The surface that the binder covers is mostly helical, with aromatic and small residues lying among charged ones. It belongs to the target, a VapC family toxin of a type II toxin-antitoxin system from Chromatiaceae.

Target sequence: MSLLDSSGWIEYFAEGPNAERFAPVVDDTSSLLVPTIVLHEVYRWADREGGESAASRSMATMQTGIVIDLDSDLAIASARAARNHRLPTADSIVYASAQSRGAIVWTQDEDFRDLPGVRYFPKVKVKRGA

Starting binder sequence: DFEWLRERGFTRREIRRIRFEVNLLRIFIRRFLARGGRNPRRFIREFRRYLRRFLRFLRRLLEKRQ

Co-folded model of the target and the binder:
Amino acid sequence: MSLLDSSGWIEYFAEGPNAERFAPVVDDTSSLLVPTIVLHEVYRWADREGGESAASRSMATMQTGIVIDLDSDLAIASARAARNHRLPTADSIVYASAQSRGAIVWTQDEDFRDLPGVRYFPKVKVKRGA
Amino acid sequence: DFEWLRERGFTRREIRRIRFEVNLLRIFIRRFLARGGRNPRRFIREFRRYLRRFLRFLRRLLEKRQ
């Protein structure tokens, strides 16, 4: 099981330098967890970047995975994860969601860097084209 | 690979949006092929919708430059 966080999804959709690292994760849809907070964050980015139609198409791609709602049990587990790992709220929901299903978090977000069960890929700076 | 657009004076934001739109179409096709071409009627319906939106986007972008 894998969970791609918002930073990974955005890299994937923007075709950034690490997109090829995330493509196999996205392609294995039966093993891909998608927390609703990740849908929220990516929708906002895609809407800013390409408008409502592009955002809707991005959501269609993401929803081919296994969408995980933030229920009461997960909300509480995420609060504990935030305390125990000093994570911001959204990251704690992502991490708790992954832990609840034994999934590996794939991310470019430094906040996850040293946590167990994480594949961290530092963001690659794109040189401004000549 | 979008050098032609820079030469015609498209902004970085316009080029980034074109790249995003192209990538959305590429992802759609790639996922259909990865599933072995299953459910071709649904694929054709959704592909036509993607293509129509992409062409509308391009038309609007080109009209702004004319």
């Amino acid at each position: 099981m894998s969970l791609l966080d918002s930073s990974g999804w955005i890299e994937y959709f923007a075709e950034g330098p690490n997109a090829e690292r995330f493509a196999p994760v996205v392609d294995d849809t039966s093993s891909l967890l998608v927390p609703t907070i990740v849908l929220h964050e990516v929708y906002r980015w895609a809407d800013r970047e390409g408008g409502e139609s592009a955002a809707s198409r991005s959501m269609a791609t993401m929803q081919t995975g296994i969408v995980i709602d933030l229920d009461s049990d997960l909300a509480i587990a995420s609060a504990r994860a935030a305390r125990n790992h000093r994570l911001p709220t959204a990251d704690s929901i992502v991490y708790a969601s992954a832990q609840s299903r034994g999934a590996i978090v794939w991310t470019q977000d430094e906040d996850f860097r040293d946590l167990p069960g994480v594949r961290y890929f530092p963001k690659v700076k794109v040189k401004r084209g000549a | 690979d979008f050098e032609w657009l820079r030469e015609r004076g498209f902004t970085r934001r316009e080029i980034r949006r074109i790249r995003f739109e192209v990538n959305l179409l590429r992802i759609f096709i790639r996922r259909f092929l990865a599933r072995g071409g299953r459910n071709p009627r649904r694929f054709i319906r959704e592909f036509r919708r993607y293509l129509r939106r992409f062409l509308r986007f391009l038309r609007r972008l080109l009209e702004k430059r004319q």

The binder, a 66-residue minibinder, meets this surface mainly through helix 2, with some help from helix 3. Every structure and binding outcome here is a computational prediction rather than a measurement. Each mutant is made from and compared with the reference, the best design so far, initially the starting binder. Residues belong to the binder unless marked as the target's.

Q: Does R12W strengthen predicted binding to the target?

A: No, predicted binding stays about the same. R12, on helix 2, only grazes target R128. Tryptophan rests against target G129 instead, and R19 gains a hydrogen bond to the backbone of target E15. These new contacts bring no clear benefit, and R12 stays.

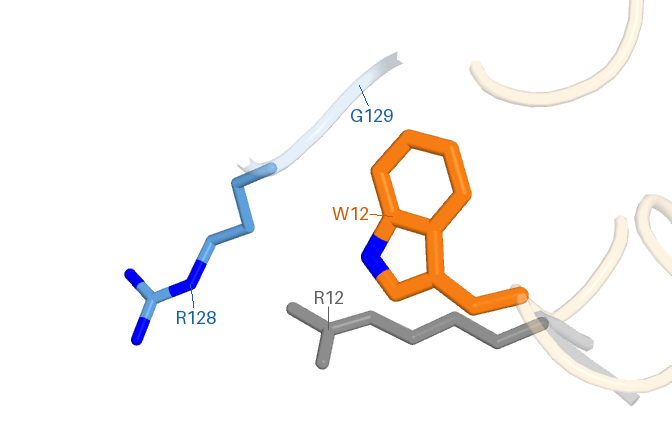
R12W near target R128 and G129, with the old side chain gray, the new one orange and target residues blue. Here and below, any dashes link polar atoms that lie close in one sampled model; the description keeps to bonds found in a majority of the models.

Q: Would the I27M mutant be expected to bind less well than the reference?

A: Yes, far less well. I27, on helix 2, lies against the rings of target Y12 and F13, whereas the mutant cannot be placed reliably on the target. Methionine is also hydrophobic, but longer and more flexible, so this spot may need isoleucine's compact, branched shape.

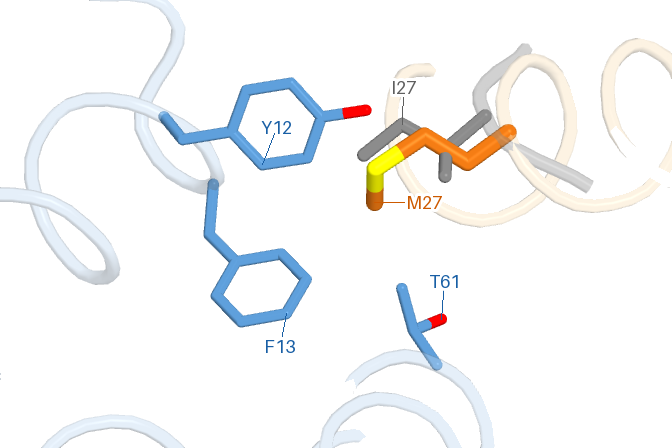
I27M with target Y12, F13 and T61.

Q: Would F20W likely compromise the binder's modelled hold on the target?

A: Yes, severely. F20, on helix 2, nestles among target F13, W45, A46, E49, G50 and A54. With tryptophan, no convincing binding arrangement emerges. The pocket plausibly fits a phenyl ring too closely to accept a larger double ring.

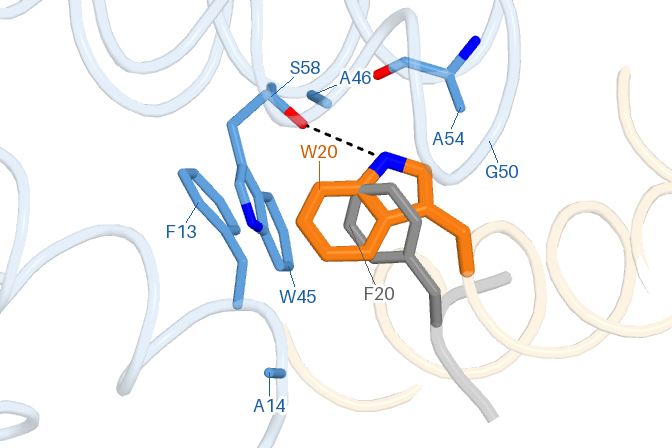
F20W with target F13, W45, A46, G50 and A54.

Q: Is R13K/F20V predicted to be a stronger binder than the reference?

A: No, far weaker, with no dependable placement on the target. In the reference, R13 on helix 2 hydrogen-bonds to the backbone of target R48. Lysine keeps the charge with less reach, while valine would leave much of the pocket around F20 empty. The pocket is the likelier problem, but neither mutation is isolated.

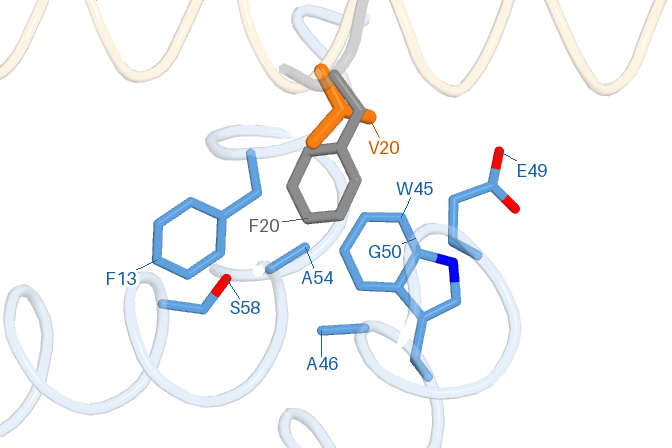
F20V laid onto the earlier design's pose, with target F13, W45, A46 and A54.

Q: Which better describes R31Q in the predictions: a stronger binder than the reference, or a weaker one?

A: A stronger binder, by prediction. R31, on helix 2, hydrogen-bonds to target T64 and the backbone of target V26. Glutamine gives up the backbone bond, keeps the bond to target T64 and settles against target T61. A shorter, neutral amide may fit better beside these threonines. R31Q is carried forward into the reference.

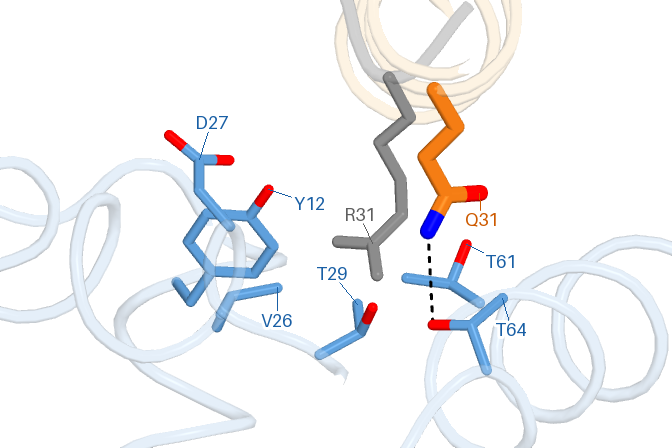
R31Q with target V26, T61 and T64.

Q: Does Q31E strengthen predicted binding?

A: No, predicted binding gets much weaker. Q31 contacts target T61 and T64, but the glutamate mutant has no trustworthy bound structure. Glutamate is similar in size, adds a negative charge and lacks the amide's hydrogen-bond donor. That may matter in this particular design, though the contacts do not establish a cause.

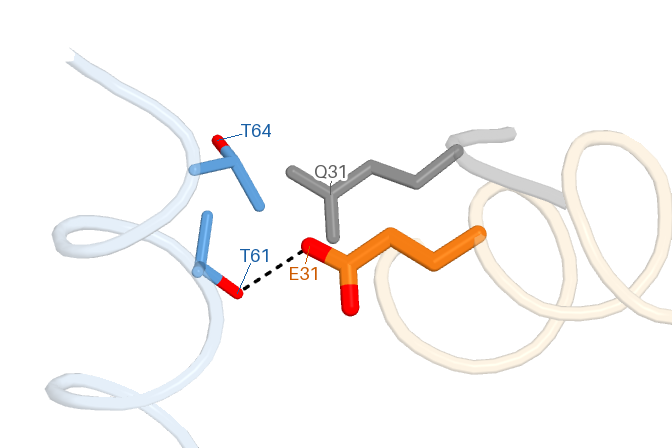
Q31E with target T61 and T64.

Q: Would R19K/Y50P be expected to bind less well than the reference?

A: Yes, far less well, and its position on the target becomes uncertain. R19, on helix 2, only brushes target A14 and E15, while Y50, on helix 3, leans on target R57. Lysine preserves the charge, but proline removes the ring and tends to break helices. Distortion of helix 3 is plausible, although R19K may contribute.

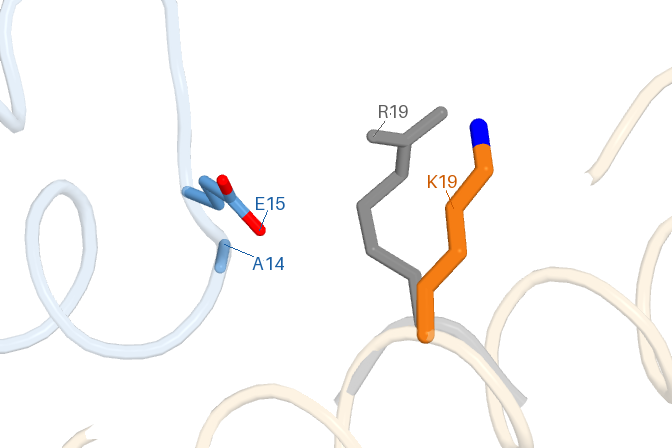
R19K with target A14 and E15.

Q: Would R13H/E21D likely compromise the modelled hold?

A: Yes, badly; the mutant finds no credible way to sit on the target. R13 has only marginal contact with target R48 in this reference, whereas E21, also on helix 2, forms a salt bridge with target R57. Aspartate may be too short to maintain that bridge, though the histidine could share the blame.

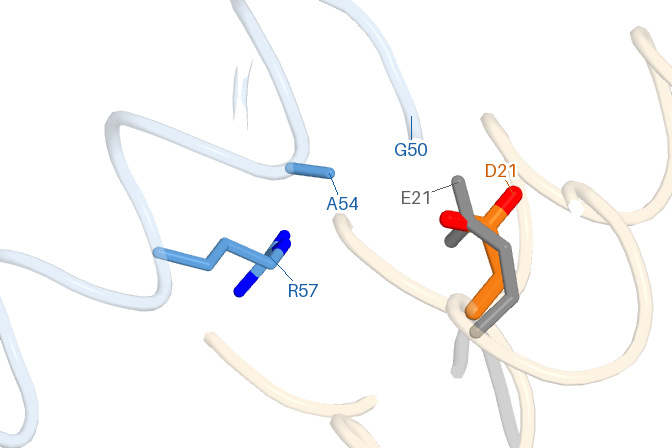
E21D with target G50, A54 and R57.

Q: Is R41E predicted to be a stronger binder than the reference?

A: No, about equivalent. Position 41, on helix 3, makes no lasting contact with the target as either arginine or glutamate, which probably explains why reversing its charge matters so little. R41 stays.

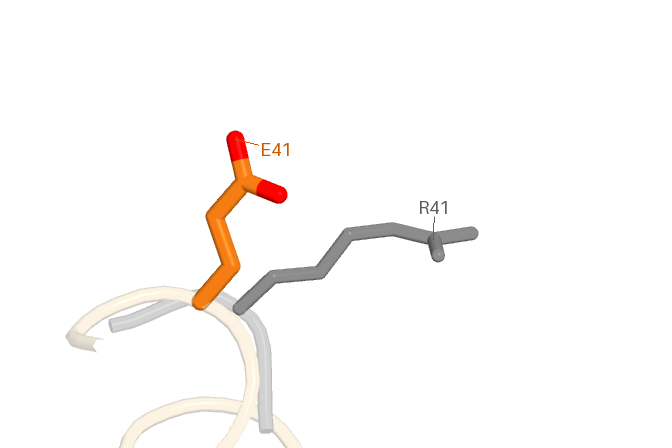
R41E, with no target residue close enough to be drawn.

Q: Which better describes F20E/Y50T in the predictions: a stronger binder or a weaker one?

A: A much weaker one, whose complex cannot be modelled with confidence. Glutamate would put a charge into the largely nonpolar pocket of F20, close to target E49, and threonine removes the ring that lies on target R57. Burying a charge is probably costly, but the two effects cannot be separated.

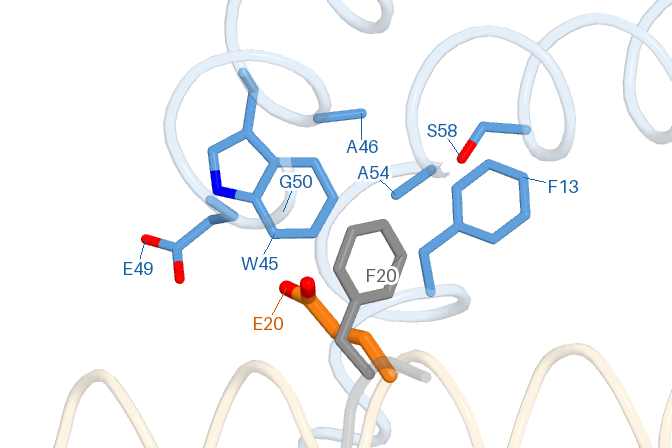
F20E laid onto the earlier design's pose, with target F13, W45, E49 and A54.

Q: Does R19Q strengthen predicted binding?

A: No, predicted binding gets weaker. Arginine and glutamine both just skim target A14 and E15, so the contacts do not explain the loss. One possibility is that a positive charge near target E15 helps even without a steady salt bridge.

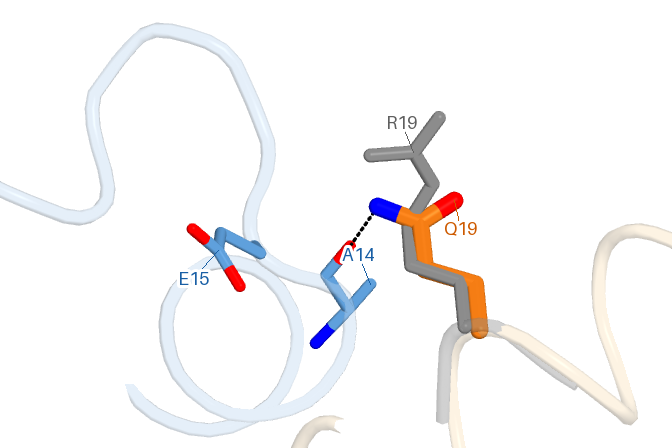
R19Q with target A14 and E15.

Q: Would R12Q be expected to bind less well than the reference?

A: No, about as well. In this reference R12 only glances off A130, the target's last residue, and glutamine makes no persistent contact. As with tryptophan, the result suggests a tolerant position at the rim of the interface. The reference is unchanged.

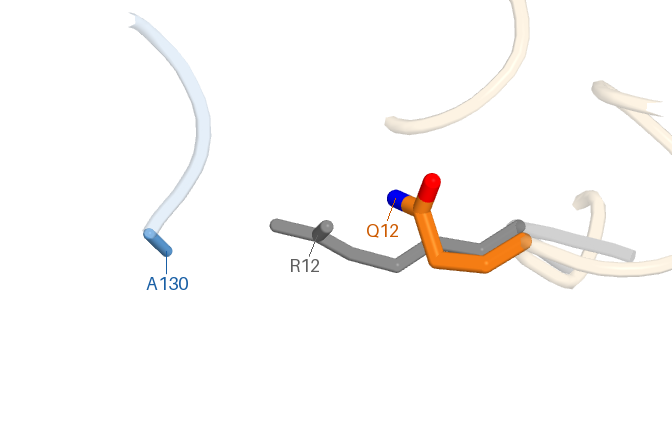
R12Q with target A130.

Q: Would L24T/Y50D likely compromise the modelled hold?

A: Yes, greatly, leaving no reliable bound arrangement. L24, on helix 2, fits against target F13, A54 and R57, and the smaller, more polar threonine would cover them poorly. Aspartate at 50 could attract target R57, but gives up the ring and is a poor helix former. Either mutation could be responsible.

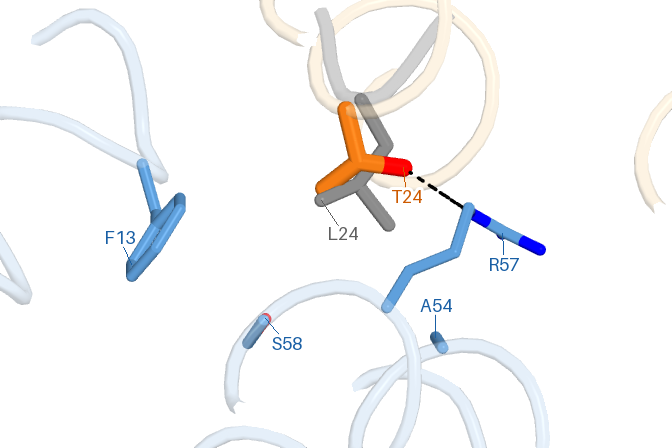
L24T with target F13, A54, R57 and S58.

Q: Is Y50N predicted to be a stronger binder than the reference?

A: Yes, stronger. Tyrosine lies against target R57, whereas asparagine makes only light contact with it, so added contact does not explain the gain. The ring is evidently dispensable, and its loss alone is unlikely to account for the earlier double mutants at this position. Y50N joins R31Q in the reference.

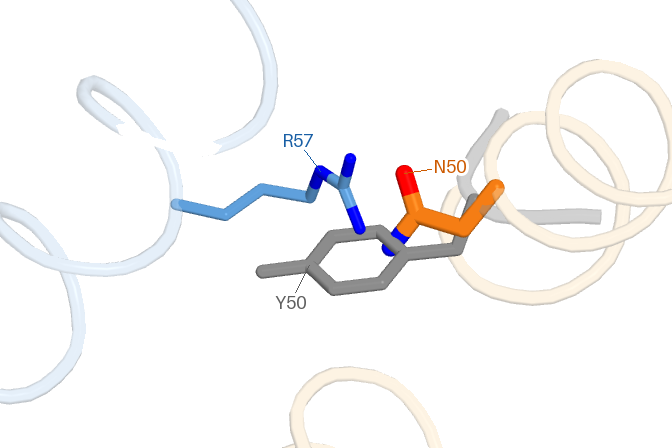
Y50N with target R57.

Q: Which better describes E21Y in the predictions: a stronger binder or a weaker one?

A: A much weaker one, by prediction. Tyrosine trades the salt bridge with target R57 for contact with target A54. R17 also loses its packing and backbone hydrogen bond with target G50. F28 now meets target R57, and R53 no longer sits near that like charge, but these changes do not compensate. The acid's pairing with target R57 appears important.

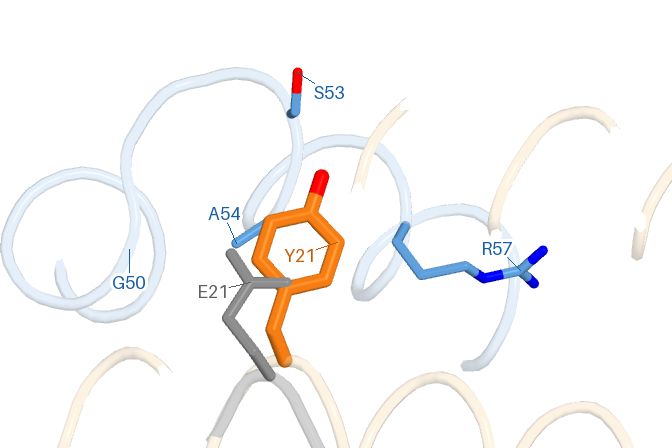
E21Y with target G50, S53, A54 and R57.

Q: Does R12E/F28E strengthen predicted binding?

A: Yes, it strengthens predicted binding. R12 lies against target R128 in this reference, and glutamate keeps that contact while adding a salt bridge. F28, on helix 2, has no consistent contact, but E28 forms a salt bridge with target R57. Both acids complement target arginines, though neither can be credited alone. Both are carried forward.

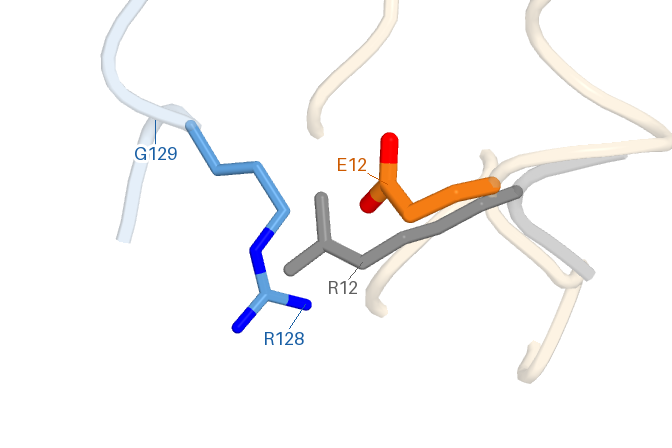
R12E with target R128 and G129.

Q: Would F20W/R53P be expected to bind less well than the reference?

A: Yes, far less well, with no well-defined complex. R53, on helix 3, rests on and hydrogen-bonds to target S53, despite the like charge of target R57 nearby. Proline cannot make that side-chain bond and may kink the helix. F20W was already very damaging alone, so the cost of R53P remains unknown.

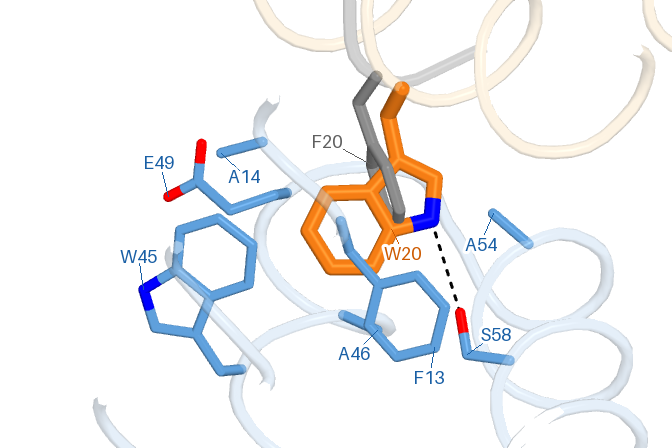
F20W with target F13, W45, A46, E49 and A54.

Q: Would Q31E/E63R likely compromise the modelled hold?

A: Unlikely; the predicted hold stays about the same. Glutamate keeps Q31's contact with target T61 and adds a hydrogen bond to it, while position 63, on helix 3, stays clear of the target. E12 loses its packing and salt bridge with target R128, and R35 loses touch with target T64. Q31E alone was far worse earlier, so its effect seems to depend on context, whether E63R or the mutations adopted since. Neither mutation is kept.

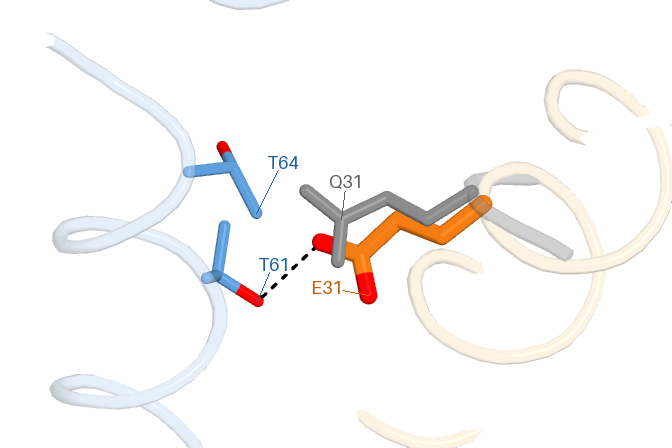
Q31E with target T61 and T64.

Q: Is F20N predicted to be a stronger binder than the reference?

A: No, far weaker, and the mutant has no convincing position on the target. A small polar amide probably cannot replace the phenyl ring against target F13, W45 and their small neighbours. Along with F20W, this suggests that the pocket selects for both size and hydrophobicity.

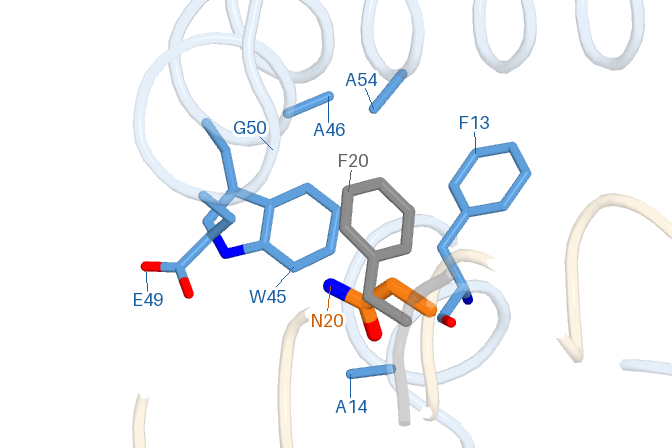
F20N with target F13, W45, A46, G50 and A54.

The best design overall carries R12E/F28E/R31Q/Y50N. It is predicted to bind far better than the starting binder, and its interface is modelled with confidence.

Final binder sequence: DFEWLRERGFTEREIRRIRFEVNLLRIEIRQFLARGGRNPRRFIREFRRNLRRFLRFLRRLLEKRQ

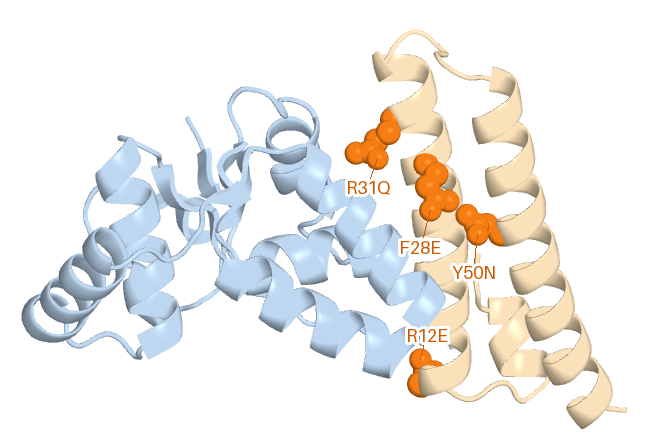
The whole final complex, with the target pale blue, the binder pale orange and the side chains that differ from the start as orange spheres.

For this target, the predictions favor a closely fitted hydrophobic stripe on helix 2: phenylalanine at 20 in the pocket by target F13 and W45, isoleucine at 27 against target Y12 and F13, and probably leucine at 24, which was changed only in a double mutant.

Around the stripe they favor complementary charges. E21 and E28 pair with target R57, and E12 with target R128, although that last bridge seems dispensable. R19 does better than glutamine beside target E15. R16, R26 and R30 pair with target E49, E15 and D27 respectively, and N23 hydrogen-bonds to the backbone of target Y12 and F13, but none of these was varied. Neutral amides are preferred over the original residues at 31, beside target T61, and at 50, beside target R57. Position 41 tolerates a charge reversal.

The predictions argue against replacing F20, swapping I27 for methionine or giving up the acid at 21. Glutamate at 31 is risky, and so are prolines in helix 3, though these appeared only alongside other mutations.